Antibody Fv mutants against the molybdopterin synthase sulfur carrier subunit

The Fv covers a patch of aromatic and aliphatic side chains, bordered by arginines, on the molybdopterin synthase sulfur carrier subunit from Chloroflexota. All structures and binding outcomes here are predictions, untested by experiment.

Target: MCYTRRMKIYIRYFASLREITGRGEETLDVPEETSIATARTELIARYPGLQPIMQRCISAVNRHYVDAETLLQDGDELVFIPPMGGGVLREDRG

Starting Fv: VH: QVQLVQSGAEVKKPGSSVKVSCKASGYTVAYYAISWVRQAPGQGLEWMGRIIYIDGDTNYAQKFQGRVTITADKSTSTAYMELSSLRSEDTAVYYCARTPLFYRGDDPETYWGQGTTVTVSS VL: QSVLTQPPSASGTPGQRVTISCSGSSSNIGSHKINWYQQLPGTAPKLLIYDNNRRPRGVPDRFSGSKSGTSASLAISGLQSEDEADYYCAADDSSLNTDVFGGGIKLTVL

A model of the two together, with the target as the first chain:
Amino acid sequence: MCYTRRMKIYIRYFASLREITGRGEETLDVPEETSIATARTELIARYPGLQPIMQRCISAVNRHYVDAETLLQDGDELVFIPPMGGGVLREDRG
Amino acid sequence: QVQLVQSGAEVKKPGSSVKVSCKASGYTVAYYAISWVRQAPGQGLEWMGRIIYIDGDTNYAQKFQGRVTITADKSTSTAYMELSSLRSEDTAVYYCARTPLFYRGDDPETYWGQGTTVTVSS
Amino acid sequence: QSVLTQPPSASGTPGQRVTISCSGSSSNIGSHKINWYQQLPGTAPKLLIYDNNRRPRGVPDRFSGSKSGTSASLAISGLQSEDEADYYCAADDSSLNTDVFGGGIKLTVL
């Protein structure tokens, strides 16, 4: 009998996050009703090197930008998007 | 506005290689992918591969693995597709297409180049 | 041997509603969003529908997309002669770790 219902979240890592974790992707097993903010905390615990940059990341779920309070669903693809520096964003927006 | 401009048409002999360029204008490309899609005469679209600009991460269709190399230069916003060991069945129009890794609101930010005709003849 | 299967052709008359199908599997349509592309004769493809059913700016609302299970559909209501084109579905495929296209369907407006 399952005491705590769990789900699988697919994580993708870009840029410095990929370097820090040593991988491009992984699966995270988390309780149901886990928020992005909670998943962030769990990943920092697994990869302490993420802490400095993770506070500056924005989040996307299933390729859409979302806020950190968003609850994850089973099978979601979660991405933390590190800043590329102001120059990249300025050029993209004109 | 965003425009993808591809290099000009090429005529190649079997066994040679071709390198097609795709230059994006009007913005930088960090969180975008460039995909390469070809279309033989009278045939459908065939996905060849993609590169993600920020990490240089590439994915290739199995059919082209070992013959295709996709590269990018972020400083010039230009992607390249090189196909080696050309055969007559590689005669096609080659397209680049930009797609966002992540959508911002309702704007899909997807654009296609004009296409580059590559003819392989013996 | 497209991973996504489309019939090779379809036809309709002006004003008619037509539906263009796309069949896949759990590793593509069943797990991922599907896009539709329109290719007019002699031109590059153009994004027609993204994220299953969203229309880019400038695409008329007579074009609509849907998906159910491992299948997707593009519906065109009020068919017009300029809708004569090739239509392709596309999606990511997690089993192949690539994107995949359907074989395309030539729509003729009679």
């Amino acid at each position: 009998m399952c005491y705590t219902r769990r789900m699988k979240i697919y994580i993708r890592y870009f840029a410095s996050l990929r370097e820090i974790t040593g991988r491009g992707e992984e699966t995270l097993d988390v309780p149901e009703e886990t928020s992005i903010a909670t998943a962030r905390t769990e990943l920092i615990a697994r990869y302490p090197g993420l802490q400095p940059i993770m506070q500056r990341c924005i989040s996307a779920v299933n390729r859409h930008y979302v806020d950190a309070e968003t609850l994850l669903q089973d099978g979601d693809e979660l991405v933390f998007i590190p800043p590329m520096g102001g120059g990249v964003l300025r050029e993209d927006r004109g | 506005q965003v425009q993808l401009v591809q290099s000009g048409a090429e005529v190649k002999k079997p066994g040679s290689s071709v390198k097609v360029s795709c230059k994006a204008s009007g913005y930088t490309v960090a969180y975008y992918a460039i995909s390469w899609v070809r279309q033989a005469p009278g045939q459908g679209l065939e996905w060849m591969g993609r590169i993600i600009y920020i990490d240089g991460d590439t994915n290739y269709a199995q059919k082209f693995q070992g013959r295709v190399t996709i590269t990018a230069d972020k400083s010039t916003s230009t992607a390249y597709m090189e196909l080696s060991s050309l055969r007559s069945e590689d005669t096609a129009v080659y397209y680049c297409a930009r797609t966002p890794l992540f959508y911002r609101g309702d704007d899909p930010e997807t654009y296609w180049g004009q296409g580059t005709t590559v003819t392989v003849s013996s | 041997q497209s991973v996504l299967t489309q019939p090779p052709s379809a036809s309709g008359t002006p004003g008619q509603r037509v539906t263009i199908s796309c069949s896949g599997s759990s590793s593509n349509i069943g797990s991922h969003k599907i896009n539709w592309y329109q290719q007019l004769p002699g031109t590059a493809p153009k994004l027609l529908i993204y994220d299953n059913n969203r229309r880019p700016r400038g695409v008329p609302d007579r074009f609509s997309g849907s998906k159910s299970g491992t299948s997707a559909s593009l519906a065109i209501s009020g068919l017009q002669s300029e809708d004569e084109a090739d239509y392709y579905c596309a999606a990511d495929d997690s089993s192949l770790n690539t994107d995949v296209f359907g074989g395309g369907i030539k729509l003729t407006v009679l």

Numbering is sequential along each chain. Antibody residues are marked VH or VL, and all others are the target's. Each mutant is built on and compared with the reference, the best design so far, initially the starting Fv.

The first mutant changes VL Asp51 to Tyr in CDR-L2, where the aspartate hydrogen-bonds to target His64. Predicted engagement of the target wanes. The model finds no reliable pose, but a bulky ring is plausibly a poor substitute for a short hydrogen-bond acceptor.

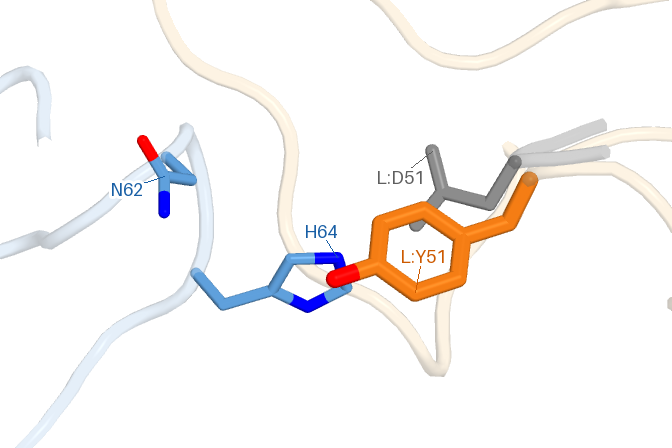
VL Asp51 to Tyr on the reference pose, with the old side chain gray, the new one orange, and target Asn62 and His64 blue. The close-ups each come from a single predicted structure, whose polar contacts are dashed; some don't hold up in repeat predictions, and the text doesn't count them.

Changing VL Asp51 to Lys gives the same partner of His64 a positive charge. This mutant is predicted to underperform the reference. Its placement is also uncertain. Both replacements remove the carboxylate, which suggests that His64 favors that group.

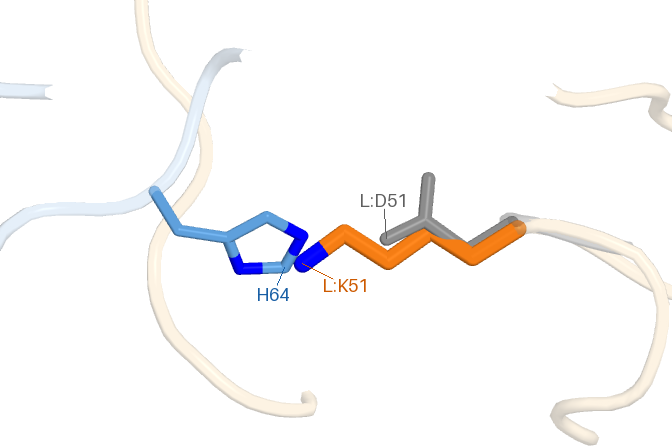
VL Asp51 to Lys on the reference pose, beside target His64.

Next come VH Tyr31 to Ile, VH Leu101 to Gln, VH Tyr103 to Asp and VH Arg104 to Glu. VH Tyr31 contacts Ile81 and the Pro82 backbone. VH Leu101 and VH Tyr103 both hydrogen-bond to Arg63, while lying against Phe14 and His64 respectively. VH Arg104 rests on Tyr65, near the like-charged Arg93. Versus the reference, this is predicted to be the weaker binder. No dependable pose emerges. Lost packing may outweigh any relief of charge repulsion.

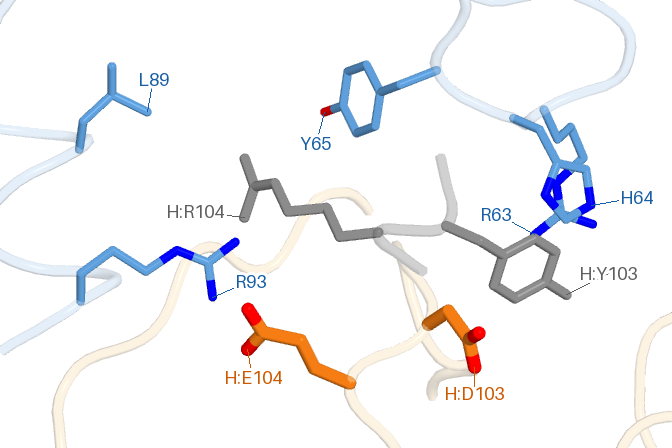
VH Arg104 to Glu and VH Tyr103 to Asp on the reference pose, near target Arg63, His64, Tyr65 and Arg93.

VH Phe102 to Tyr adds a hydroxyl to a CDR-H3 ring nestled among Phe14, Ala60, Arg63, Tyr65, Val79 and Ile81. With it, the Fv is expected to hold the target less firmly. The complex is not confidently modelled, but this largely nonpolar pocket probably lacks room or a partner for the hydroxyl.

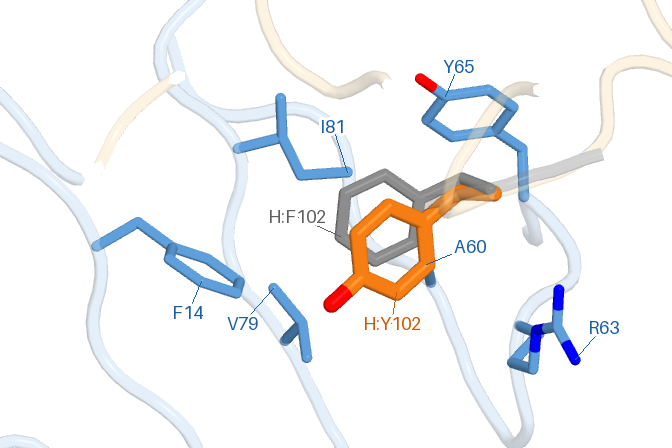
VH Phe102 to Tyr among target Phe14, Ala60, Arg63, Tyr65, Val79 and Ile81.

VH Gly26 to Asp alters a CDR-H1 position with no stable target contact. Computed engagement stays about the same, and the reference stands. The aspartate finds no lasting partner either, which likely explains the indifference.

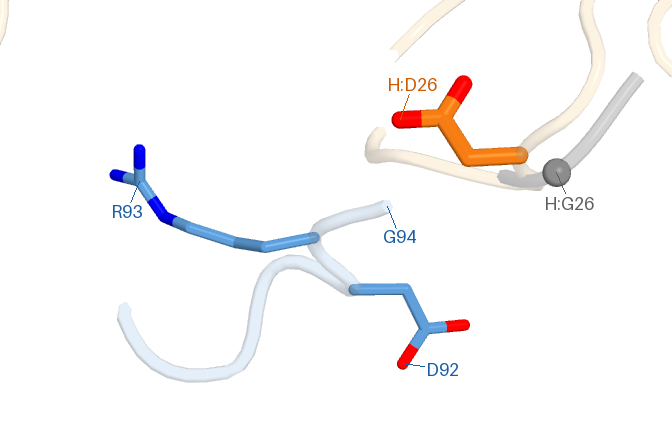
VH Gly26 to Asp with target Asp92, Arg93 and Gly94.

Another mutant combines VH Ala30 to Ile, VH Tyr32 to Arg, VH Asp55 to Tyr and VH Arg104 to Leu. VH Ala30 touches Met84, VH Tyr32 has no regular partner, VH Asp55 meets Phe14 and the Ala15 backbone, and VH Arg104 lies on Tyr65. It falls short of the reference in predicted binding. Its pose is unresolved, and losing the hydrogen bond to Ala15 is only one possible cause.

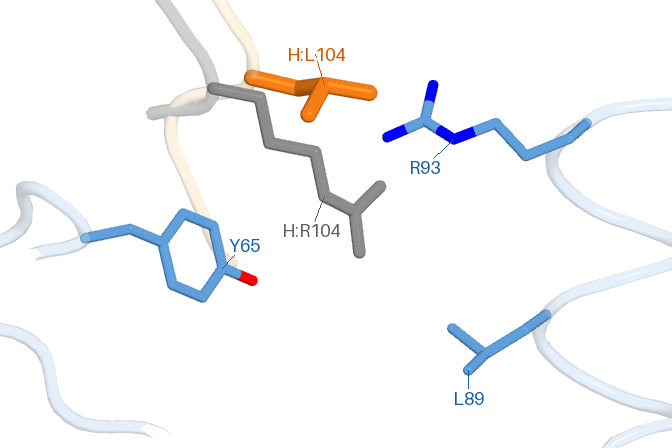
VH Arg104 to Leu on the reference pose, with target Tyr65, Leu89 and Arg93.

VH Pro108 to Phe replaces a CDR-H3 residue that makes no persistent contact. The mutant is predicted to be the stronger binder and becomes the reference. The new ring only grazes Arg63, but VH Asp57 gains a salt bridge with Arg12, and VH Tyr103 a hydrogen bond to His64. The benefit may be indirect, with the loop settling differently without proline.

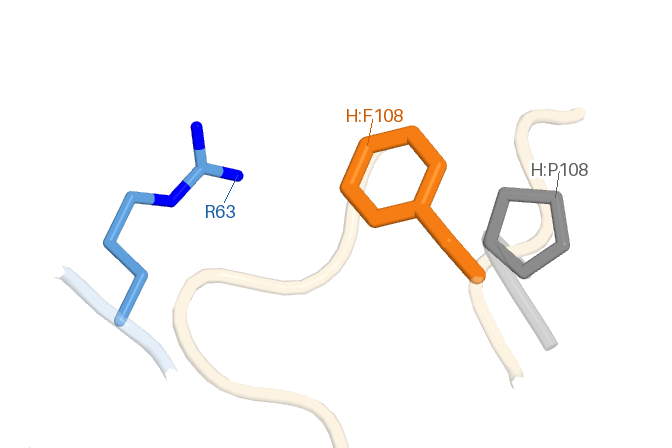
VH Pro108 to Phe beside target Arg63.

VH Tyr27 to His and VH Ala33 to Glu change two CDR-H1 residues, neither steadily touching the target in this reference. With both, the modelled Fv holds the target far more firmly, and the pair is carried forward. VH His27 brushes Glu91, VH Glu33 has no stable partner, and VH Tyr31 loses a contact with Met84. These contacts do not explain so large a gain, and neither change can be credited alone.

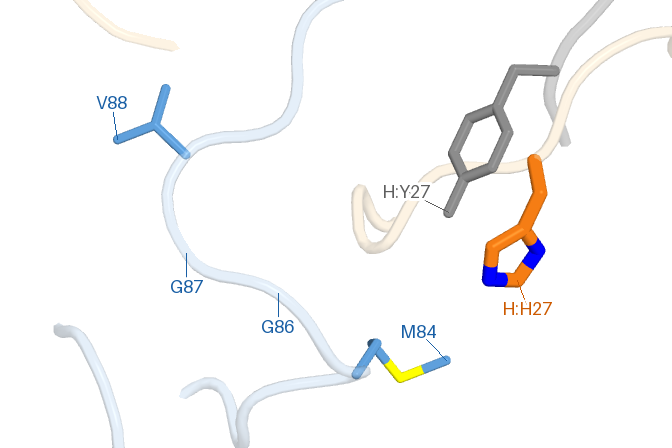
VH Tyr27 to His with target Met84, Gly86, Gly87 and Val88.

VH Thr28 to Met, VH Val29 to Phe, VH Tyr32 to Phe and VH Gly105 to Thr all replace residues currently without lasting contacts. Predicted engagement intensifies, making this the reference. VH Thr105 sits against His64 and VH Phe29 skims Tyr65, while the other two remain unengaged. VH Asp57 gains a salt bridge with Arg18, and VH Arg104 loses its packing against Tyr65. The added contacts may help, though no change is isolated.

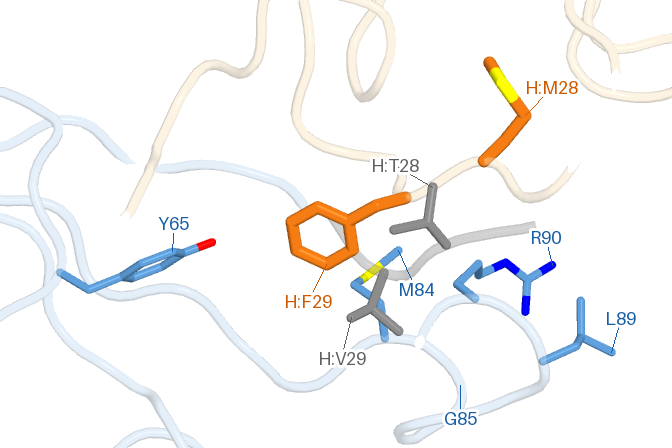
VH Val29 to Phe and VH Thr28 to Met with target Tyr65, Met84, Gly85, Leu89 and Arg90.

VH Ile54 to Pro is paired with VH Tyr103 to Phe. The isoleucine, in CDR-H2, lies against Phe14. The tyrosine covers Arg63 and His64 and forms backbone hydrogen bonds with Arg63 and Tyr65. This mutant is predicted to underperform the reference by a wide margin. VH Phe103 keeps those contacts, whereas VH Pro54 meets Met84 instead of Phe14. That points tentatively to the proline, although the missing hydroxyl could also matter.

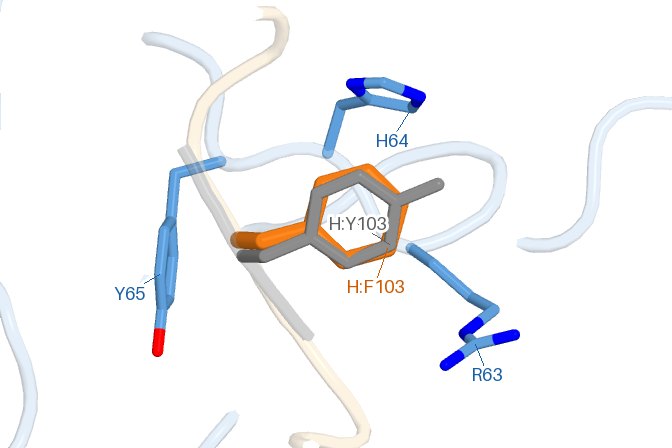
VH Tyr103 to Phe with target Arg63, His64 and Tyr65.

VH His27 to Arg lengthens a side chain that now has no consistent partner. Versus the reference, it is predicted to bind about equally well and is not kept. The arginine makes only glancing contact with Val88, probably too little to matter.

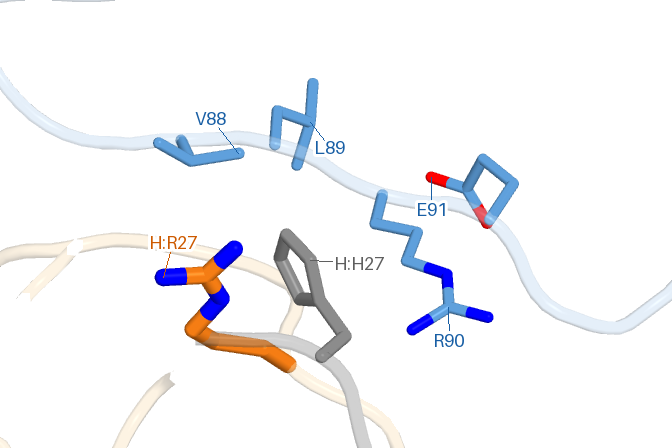
VH His27 to Arg with target Val88, Leu89, Arg90 and Glu91.

The next mutant carries VH His27 to Tyr, VH Pro100 to Arg, VH Thr105 to Gly and VL Asp99 to Trp. The proline's backbone hydrogen-bonds to Arg63, the threonine touches His64, and the other two lack stable contacts. With these changes, the Fv is expected to hold the target far less firmly. It cannot be placed reliably. Removing proline and adding glycine may loosen CDR-H3, and the new arginine may repel Arg63.

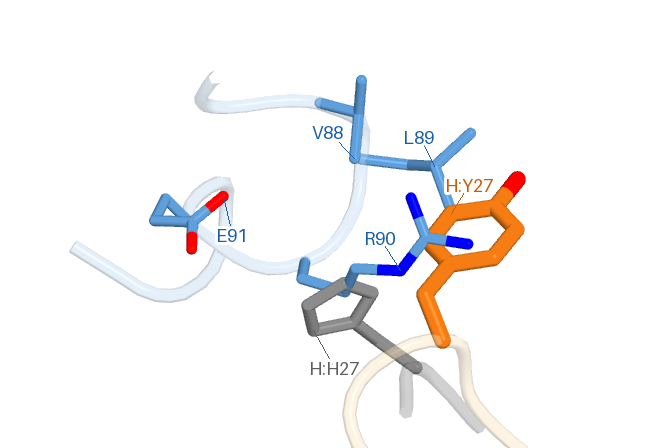
VH His27 to Tyr on the reference pose, with target Val88, Leu89, Arg90 and Glu91.

VH Tyr31 to Val shrinks a residue lying on Phe14 and Ile81, while VH Tyr103 to Trp enlarges the one along Arg63, His64 and Tyr65. Computed engagement wanes sharply. VH Trp103 preserves the old contacts and VH Arg104 regains Tyr65, but VH Val31 touches Met84 instead. Hydrogen bonds disappear from VH Pro100 and VH Leu101 to Arg63, and from VL Asp51 to His64. Either the lost ring or the larger one could be shifting the interface.

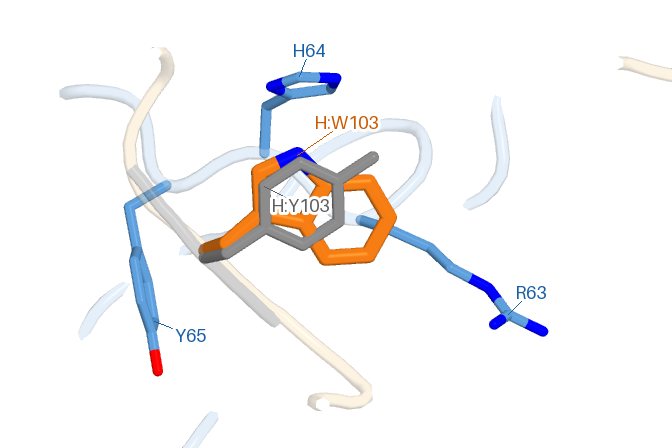
VH Tyr103 to Trp with target Arg63, His64 and Tyr65.

VH His27 to Tyr and VH Ala30 to Ile, at positions now without steady contacts, join VH Asp55 to Trp and VH Phe102 to Gly. The aspartate touches Phe14 and pairs with Arg18, and the phenylalanine fills the nonpolar pocket. This mutant trails the reference greatly in predicted binding. No trustworthy pose results. An emptied pocket and a lost salt bridge are likely contributors.

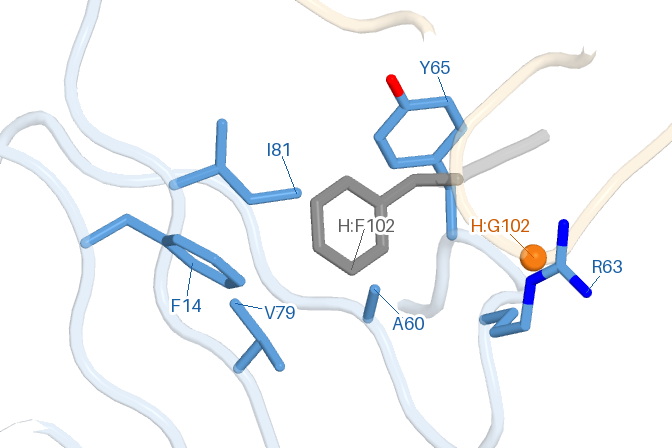
VH Phe102 to Gly on the reference pose, among target Phe14, Ala60, Arg63, Tyr65, Val79 and Ile81.

VH His27 to Tyr is combined with VH Asp55 to Asn, VH Arg104 to Glu and VH Thr105 to Asp. The histidine has no regular partner, the aspartate engages Phe14 and Arg18, the arginine grazes His64 and Tyr65, and the threonine rests on His64. Versus the reference, this is predicted to be much the weaker binder. Its geometry is uncertain, but neutralizing a partner of Arg18 and disturbing the packing at His64 could both contribute.

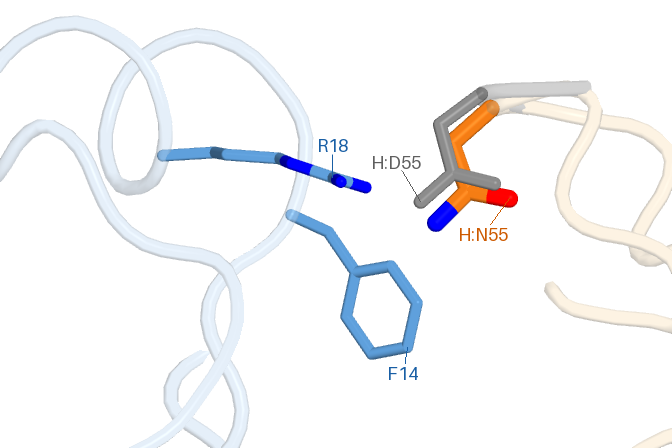
VH Asp55 to Asn on the reference pose, with target Phe14 and Arg18.

The best design carries, all in VH, Tyr27 to His, Thr28 to Met, Val29 to Phe, Tyr32 to Phe, Ala33 to Glu, Gly105 to Thr and Pro108 to Phe. Its interface is confidently modelled, and it is predicted to bind far better than the starting Fv.

Final Fv: VH: QVQLVQSGAEVKKPGSSVKVSCKASGHMFAYFEISWVRQAPGQGLEWMGRIIYIDGDTNYAQKFQGRVTITADKSTSTAYMELSSLRSEDTAVYYCARTPLFYRTDDFETYWGQGTTVTVSS VL: QSVLTQPPSASGTPGQRVTISCSGSSSNIGSHKINWYQQLPGTAPKLLIYDNNRRPRGVPDRFSGSKSGTSASLAISGLQSEDEADYYCAADDSSLNTDVFGGGIKLTVL

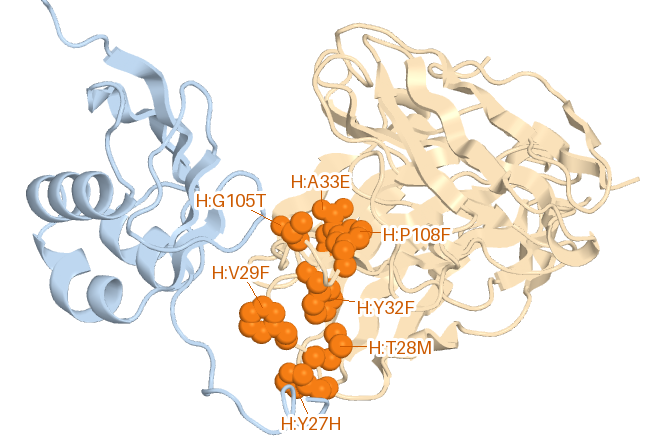
The final complex, with the target pale blue, the Fv pale orange, and side chains that differ from the start as orange spheres.

The predictions favor a nonpolar center with polar edges. VH Phe102 fills the pocket lined by Phe14, Ala60, Val79 and Ile81, where even tyrosine is disfavored. VH Tyr31, VH Ile52, VH Ile54 and VH Leu101 surround Phe14 with aromatic and aliphatic side chains. The backbone of VH Pro100, VH Leu101 and VH Tyr103 hydrogen-bonds to Arg63, so the shape of CDR-H3 probably matters too. At the edges, the favored design sets VH Asp55 and VH Asp57 against Arg18, and VL Asp51, VH Tyr103 and VH Thr105 against His64.

The predictions argue against replacing those aspartates or stripping the packing around Phe14, although only VL Asp51 and VH Phe102 among these contacts are changed singly. Charged replacements at VH positions 26 and 27, near the target's tail, make little difference. Every predicted gain comes from changing CDR-H1 or CDR-H3 positions that lack steady contacts at the time, while leaving the central residues intact.